Scientist: What surface does this nanobody cover on its target, an HhH-GPD domain-containing protein from Actinomycetes?

Target: MTTDSRLPIEPITDPRTAFAFLLGVLFNQRMRADQAWPAPHRLAERIRGIAPAHVLALGPDAFAGRFGAAPAIHPFRRTMASRAYAAAELVAARYDGDARRIWAGASAEEFVRRLHEFEGVGERKALVALFVITRQLGIRLAGTAAGYSIRGCGKLAELFHPHHEPLLT

Starting nanobody: QVQLVESGGGLVQPGGSLRLSCAASGFTMSDYAWYWVRQAPGKGPEWLSHMFSHNNKKKYTDSVKGRFTISRDNAKNTLYLQMNSLKPDDTAVYYCVALSVSPNVRKYWGQGTQVTVSS

In silico complex, binder last:
């Protein structure tokens, strides 16, 4: 059954699409979700790729200049450019350039804890990532998500019916 | 051509302090992101702290926040970790790590320095 993709997010199949997902989580601030999730695609077109190595190869100044150019990728042009570049650095350093390693073999608690290491990712963004990756993208985490509630995610709860969908199944 | 060498480890009592140094020969330090990583016996690596390449901002894992301070001295080509209020759980081998992004993404590791916190 493929009828029910509520958010405009590419399937995660490689380092580029995994990083696009992470950027979508990061950009989910002062933007509507239907604009925040496509923004990594607009960025990828602007700079001709967004895998972490591609972002880093531009360097921080060139990346920030292209990110912040009109039309804006995000309303917080400088702050989000800095955070996106920092995210690419952390994925390259800790996750060997592949953001899928943030959740590979992880429990929900480990995944949330790892996401908090990214600048600008607090509790709300981490919960958004947890529920989108498991409920929309179908990615299975280790163990259970006991102790996490979609109620902290605002309108995400309206997209995923909570009474008939276990958090991790 | 490039080399990272940690020093300053040793035996210290609980509550004590140590300052780790990482001599970064052949690096222009501002071109890299810098990390401290530790590995205790039988455990996976723990990424403690880092300095971002583009803005000198610092970040710490919760287990060391408020006790450890990362810093660097670009003129001396040296990265530091000031460790205060040491606990037995801080016993590990400590590594500095540099992340290069040009021409390709590459990580450089030191050989590590042992820190032992024991009563």
């Amino acid at each position: 059954m493929t009828t029910d993709s509520r958010l405009p997010i590419e399937p995660i199949t490689d380092p580029r699409t995994a990083f696009a997902f992470l950027l979508g989580v990061l950009f989910n601030q002062r933007m509507r979700a239907d604009q925040a999730w496509p923004a990594p695609h607009r960025l990828a077109e602007r700079i001709r790729g967004i895998a972490p190595a591609h972002v880093l190869a531009l360097g921080p100044d060139a990346f920030a200049g292209r990110f912040g150019a009109a039309p804006a990728i995000h309303p917080f042009r400088r702050t989000m450019a800095s955070r996106a570049y920092a995210a690419a650095e952390l994925v390259a350093a800790r996750y060997d350039g592949d953001a899928r390693r943030i959740w590979a073999g992880a429990s929900a608690e480990e995944f949330v804890r790892r996401l908090h290491e990214f600048e600008g990712v607090g509790e709300r963004k981490a919960l958004v990532a947890l529920f989108v990756i498991t409920r929309q993208l179908g990615i299975r985490l280790a163990g259970t998500a006991a102790g996490y509630s979609i109620r902290g995610c605002g309108k995400l709860a309206e997209l995923f019916h909570p009474h008939h969908e276990p958090l991790l199944t | 051509q490039v080399q990272l060498v940690e020093s300053g480890g040793g035996l210290v009592q609980p509550g004590g302090s140590l300052r780790l140094s990482c001599a970064a020969s052949g690096f222009t330090m501002s071109d890299y992101a810098w990390y401290w990583v530790r590995q205790a016996p039988g455990k996976g690596p723990e990424w403690l702290s880092h300095m971002f390449s583009h803005n000198n901002k610092k970040k710490y894992t919760d287990s060391v926040k408020g006790r450890f301070t990362i810093s660097r001295d670009n003129a001396k080509n040296t990265l530091y970790l000031q460790m205060n209020s040491l606990k037995p759980d801080d016993t590990a081998v400590y590594y500095c790590v540099a992340l290069s992004v040009s021409p390709n993404v590459r990580k450089y590791w030191g050989q590590g320095t042992q820190v032992t916190v024991s009563s």

Colleague: A mostly helical patch around the target's Ala86, Glu89 and Ala93, flanked by Leu56 and the acidic loop residues Asp96 and Glu119. Numbering is sequential along each chain, without an antibody scheme. All structures and binding effects here are a model's predictions, presumably reasonable but unmeasured.

Scientist: Would binding suffer with F52L, H54R and L99H?

Colleague: Yes, predicted binding suffers. In the starting CDR2, Phe52 packs on target Ala86, and His54 on Pro60, Tyr85 and Ala86. CDR3's Leu99 covers target Glu89, Ala92 and Ala93. The variant has no reliable pose, and no single mutation can be blamed.

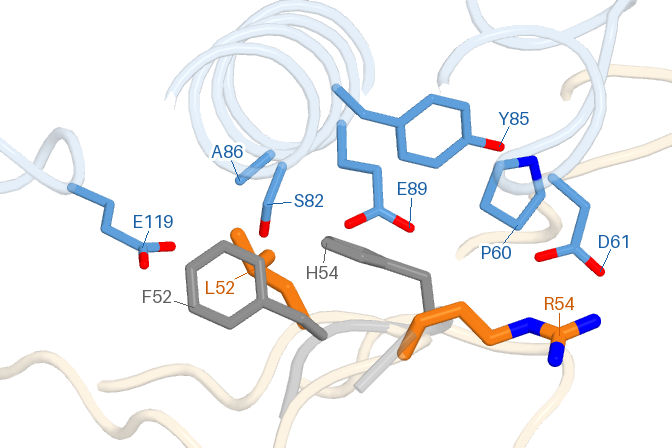
H54R and F52L near target Pro60, Tyr85 and Ala86, with old side chains gray, new ones orange and target residues blue. Throughout, dashed lines are the polar contacts of just the one model drawn; only those that persist from model to model count as bonds in the text.

Scientist: Would N55G, in CDR2, be worth keeping?

Colleague: No, modelled binding declines. Asn55's hydrogen bond to target Ser82 disappears, and neighboring His54 loses a bond to Ser82 and its packing on Ala86. Glycine may loosen the loop.

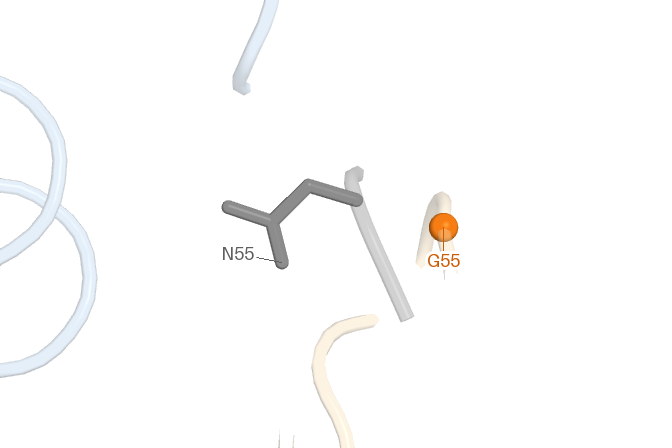
N55G, with the old binder laid onto the new pose and no target residue close enough to draw.

Scientist: Does K57R give the target a stronger partner?

Colleague: No, an equivalent one is predicted. Arginine keeps this CDR2 lysine's salt bridge to target Glu119 and adds packing there, without evident gain. The starting design remains the current lead.

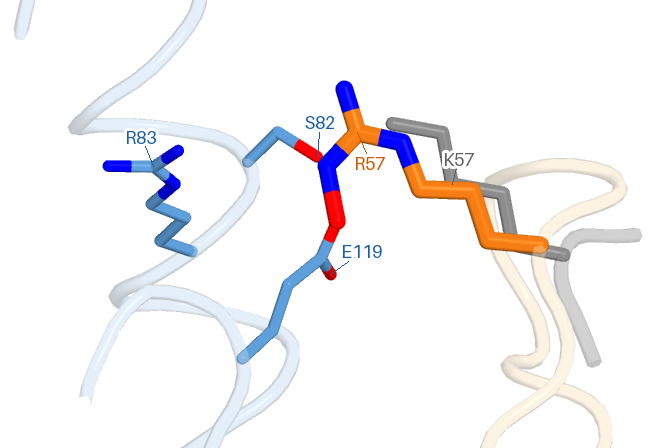
K57R near target Ser82, Arg83 and Glu119.

Scientist: Is binding preserved with Y35F, F52L and S53G?

Colleague: No, it's predicted to fall sharply. CDR1's Tyr35 rests on target Ala93, Phe52 on Ala86, and CDR2's Ser53 hydrogen-bonds to Glu89. This step removes two hydroxyls and a ring together, and no dependable pose shows which matters.

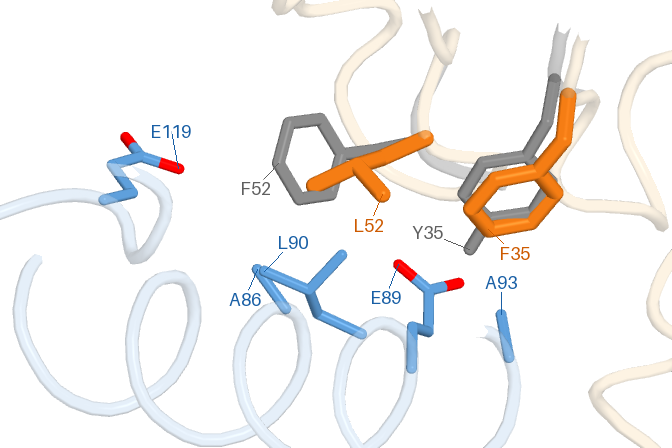
Y35F and F52L near target Ala86, Glu89 and Ala93.

Scientist: Would H54Y hurt binding?

Colleague: No, it's expected to hold steady. Tyrosine keeps histidine's packing on target Pro60 and Tyr85 and its hydrogen bonds to Ser82, losing only Ala86. Another polar ring apparently serves about as well, so the current lead stays.

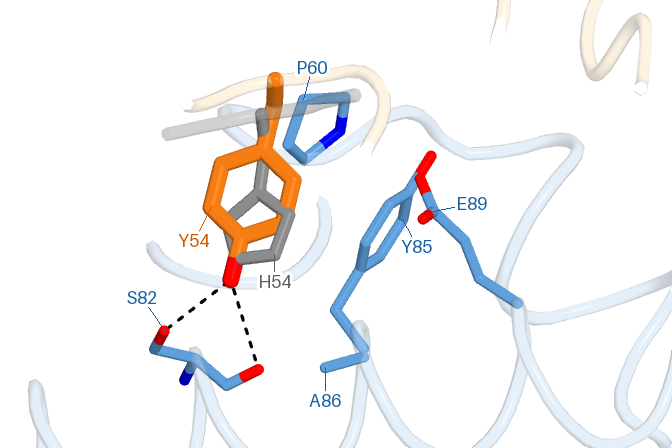
H54Y near target Pro60, Ser82, Tyr85 and Ala86.

Scientist: Are L99I, V101A and V105I worth adopting together?

Colleague: No, computed binding declines steeply. These CDR3 residues form a nonpolar face, with Leu99 on target Ala92 and Ala93, both valines on Leu56, and Val105 also on Ala53. The variant's placement is uncertain, but shape may matter here as well as hydrophobicity.

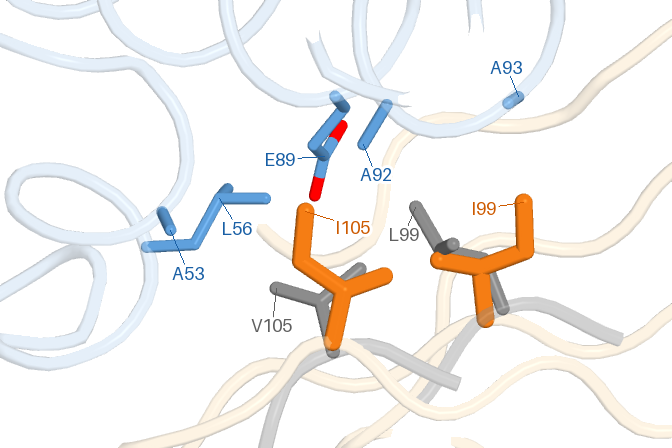
V105I and L99I near target Ala53, Leu56, Ala92 and Ala93.

Scientist: Does V105Y alone make a stronger partner?

Colleague: No, a much weaker one is predicted, with no trustworthy pose. A large ring probably cannot fit where valine meets target Ala53 and Leu56.

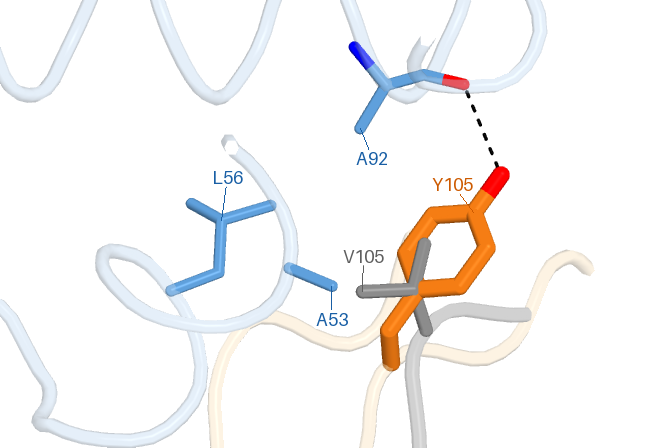
V105Y near target Ala53, Leu56 and Ala92.

Scientist: Does binding survive K57N, K59G and V105F?

Colleague: No, it's greatly reduced in the model, and the pose is unresolved. The step removes Lys57's charge opposite target Glu119 and CDR2's Lys59, which hydrogen-bonds to the backbone of target His116 and Phe118. It also puts another ring at binder position 105. Any of these could contribute.

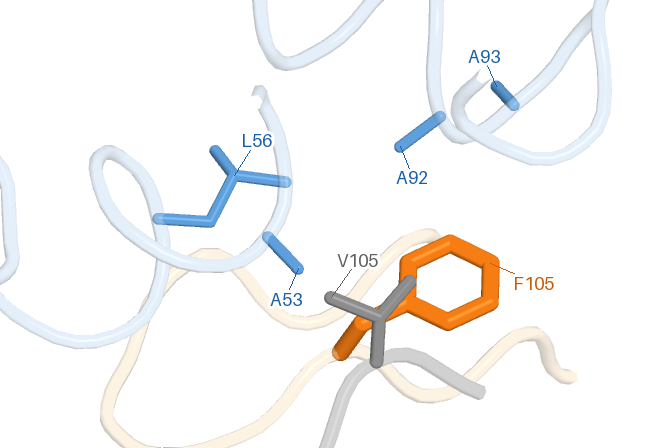
V105F near target Ala53, Leu56, Ala92 and Ala93.

Scientist: Would binding suffer with V105S?

Colleague: Yes, predicted binding suffers. Serine gives up valine's packing on target Ala53 and only grazes Leu56, which the binder's Val101 also loses. New hydrogen bonds from the binder's Tyr35 and Ser102 to the target backbone apparently don't compensate. The site seems to want a compact nonpolar group.

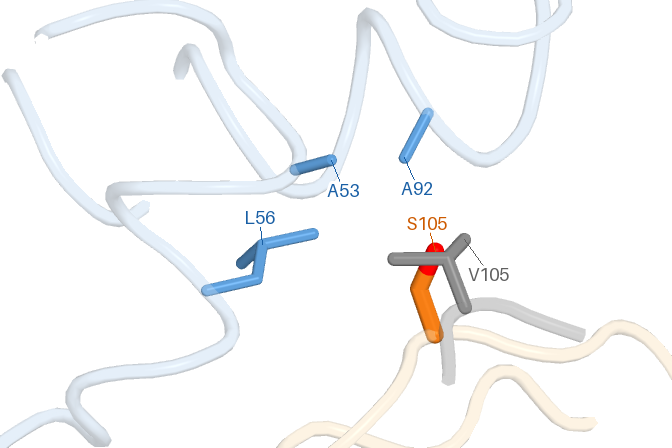
V105S near target Ala53, Leu56 and Ala92.

Scientist: Would S53D be worth keeping?

Colleague: No, expected binding drops heavily. Ser53 hydrogen-bonds to target Glu89 through both backbone and side chain. No firm pose emerges for aspartate, but its negative charge would likely repel that glutamate.

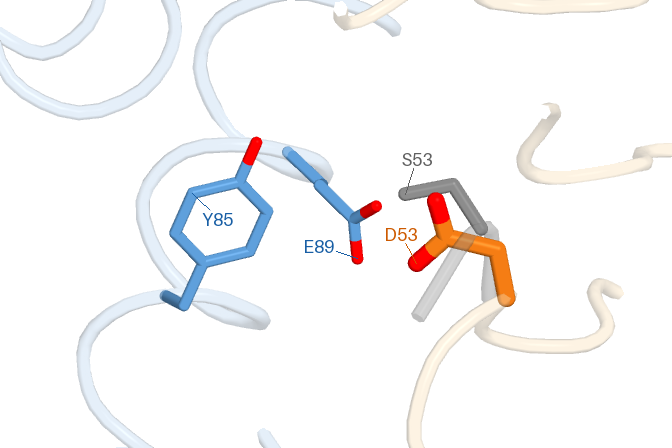
S53D near target Tyr85 and Glu89.

Scientist: Does the opposite charge, S53K, make a stronger partner?

Colleague: No, a weaker one is predicted, again without a settled pose. Lysine complements target Glu89 in charge but may be too long to replace serine's close hydrogen bond.

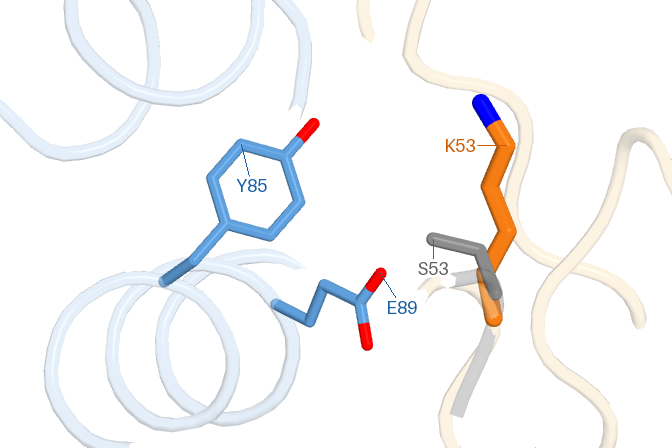
S53K near target Tyr85 and Glu89.

Scientist: Is binding preserved with K107Y?

Colleague: No, modelled binding is far lower. CDR3's Lys107 packs on target Ala93, hydrogen-bonds to its backbone and forms a salt bridge with Asp96. Tyrosine's placement is unclear, but losing the charge is a plausible cause.

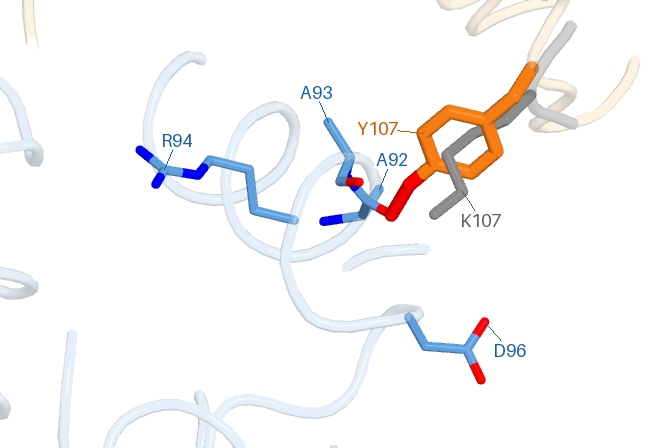
K107Y near target Ala93, Arg94 and Asp96.

Scientist: Would K57H harm binding?

Colleague: No, it's actually predicted to improve. Histidine trades the salt bridge to target Glu119 for a hydrogen bond and packing. The binder's His54 also gains packing on Ser82, and its Thr61 a hydrogen bond to Glu117. Perhaps the shorter side chain lets CDR2 settle better. This becomes the current lead.

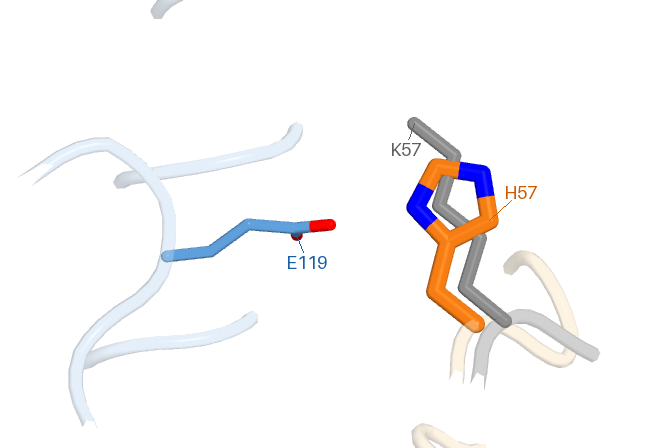
K57H beside target Glu119.

Scientist: Would N55G be worth adopting on this background?

Colleague: No, computed binding declines severely, and the binder can't be placed with confidence. Glycine removes the side chain that bonds to target Ser82, though added loop flexibility could equally be responsible.

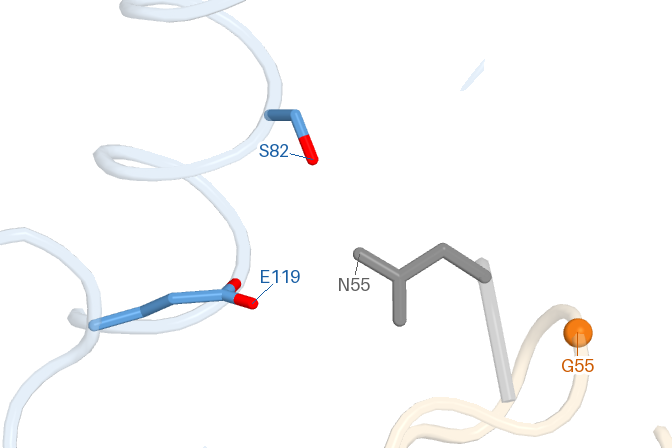
N55G near target Ser82 and Glu119, with the variant laid onto the earlier design's pose.

Scientist: Does H54F give a stronger partner than the current lead?

Colleague: Yes, a stronger one is predicted. Phenylalanine keeps histidine's packing on target Pro60, Ser82, Tyr85 and Ala86 and extends it to Glu89, which CDR1's Ala33 now touches too. Binder positions 54 and 55 both lose their hydrogen bonds to Ser82, suggesting that a well-fitted nonpolar ring outweighs them. The mutation joins the current lead.

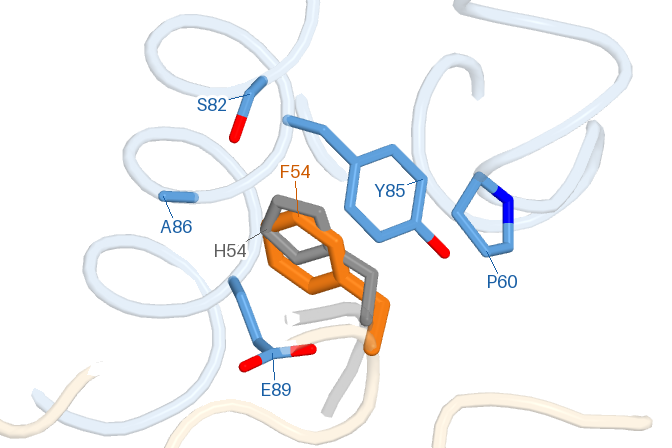
H54F near target Pro60, Ser82, Tyr85, Ala86 and Glu89.

Scientist: Is binding preserved with Y32K, N55L and H57K?

Colleague: Preserved and improved, the model predicts. Lys57 regains its salt bridge to target Glu119, and Lys59 forms another. CDR1 position 32 makes no steady contact before or after, and Leu55, like asparagine, only brushes target Ser82. The binder gives up contacts with target Leu90 and Glu117. The paired charges may help, but no mutation is isolated, so all three carry forward together.

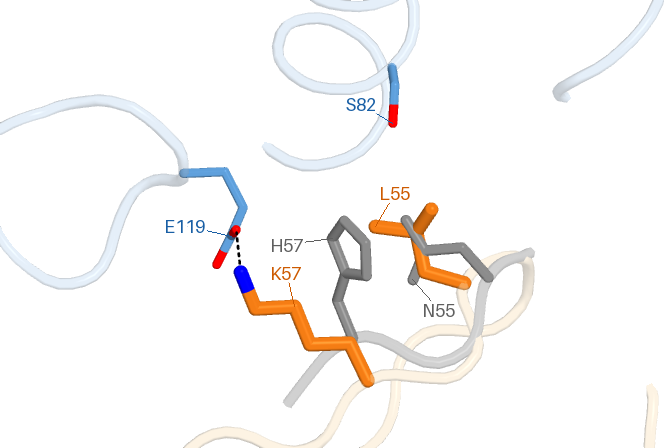
H57K and N55L near target Ser82 and Glu119.

Scientist: Would binding suffer with F52T, F54Y and L55N?

Colleague: Yes, predicted binding suffers. Phe52 packs on target Ala86 and Glu119, whereas threonine only skims Ala86 and Glu89. Tyr54 retains just Pro60 and Tyr85, and Asn55 still hardly reaches Ser82. The binder's Lys59 swaps its Glu119 salt bridge for a hydrogen bond to His116's backbone. Thinner aromatic packing is a plausible, shared cause.

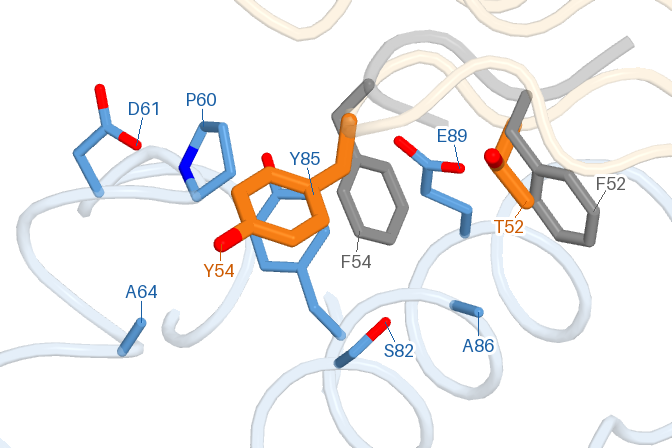
F54Y and F52T near target Pro60, Tyr85, Ala86 and Glu89.

Scientist: Which design is best overall?

Colleague: The one carrying Y32K, H54F and N55L, with position 57 back to lysine. It has a confidently modelled interface and is predicted to bind far better than the start.

Final nanobody: QVQLVESGGGLVQPGGSLRLSCAASGFTMSDKAWYWVRQAPGKGPEWLSHMFSFLNKKKYTDSVKGRFTISRDNAKNTLYLQMNSLKPDDTAVYYCVALSVSPNVRKYWGQGTQVTVSS

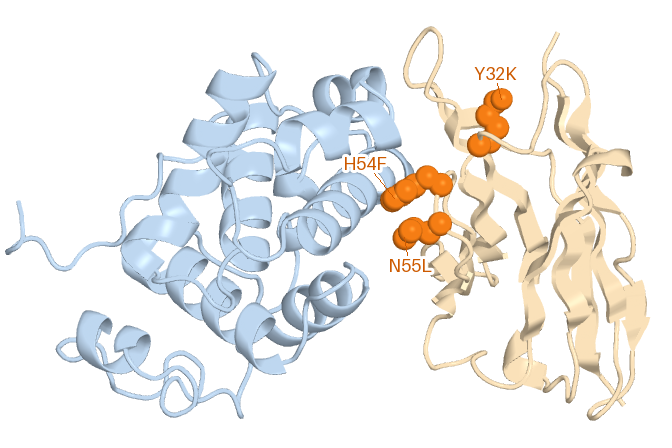
The whole final complex, with the target pale blue, the binder pale orange and side chains that differ from the start as orange spheres.

Scientist: So what does this target want from a binder?

Colleague: The predictions favor phenylalanine at binder position 54, against target Pro60, Tyr85 and Ala86, a small hydrogen-bonding serine at 53 for Glu89, and compact valine at 105 for Ala53 and Leu56. The binder's Tyr35, Trp47, Phe52, Leu99 and Val101 supply further packing, though none is tested alone.

At the acidic edges, they favor Lys107 for target Asp96 and Lys57 with Lys59 for Glu119, although histidine also serves well at 57. They argue against either charge at binder position 53, glycine at 55, a large ring or a small polar group at 105, and tyrosine at 107.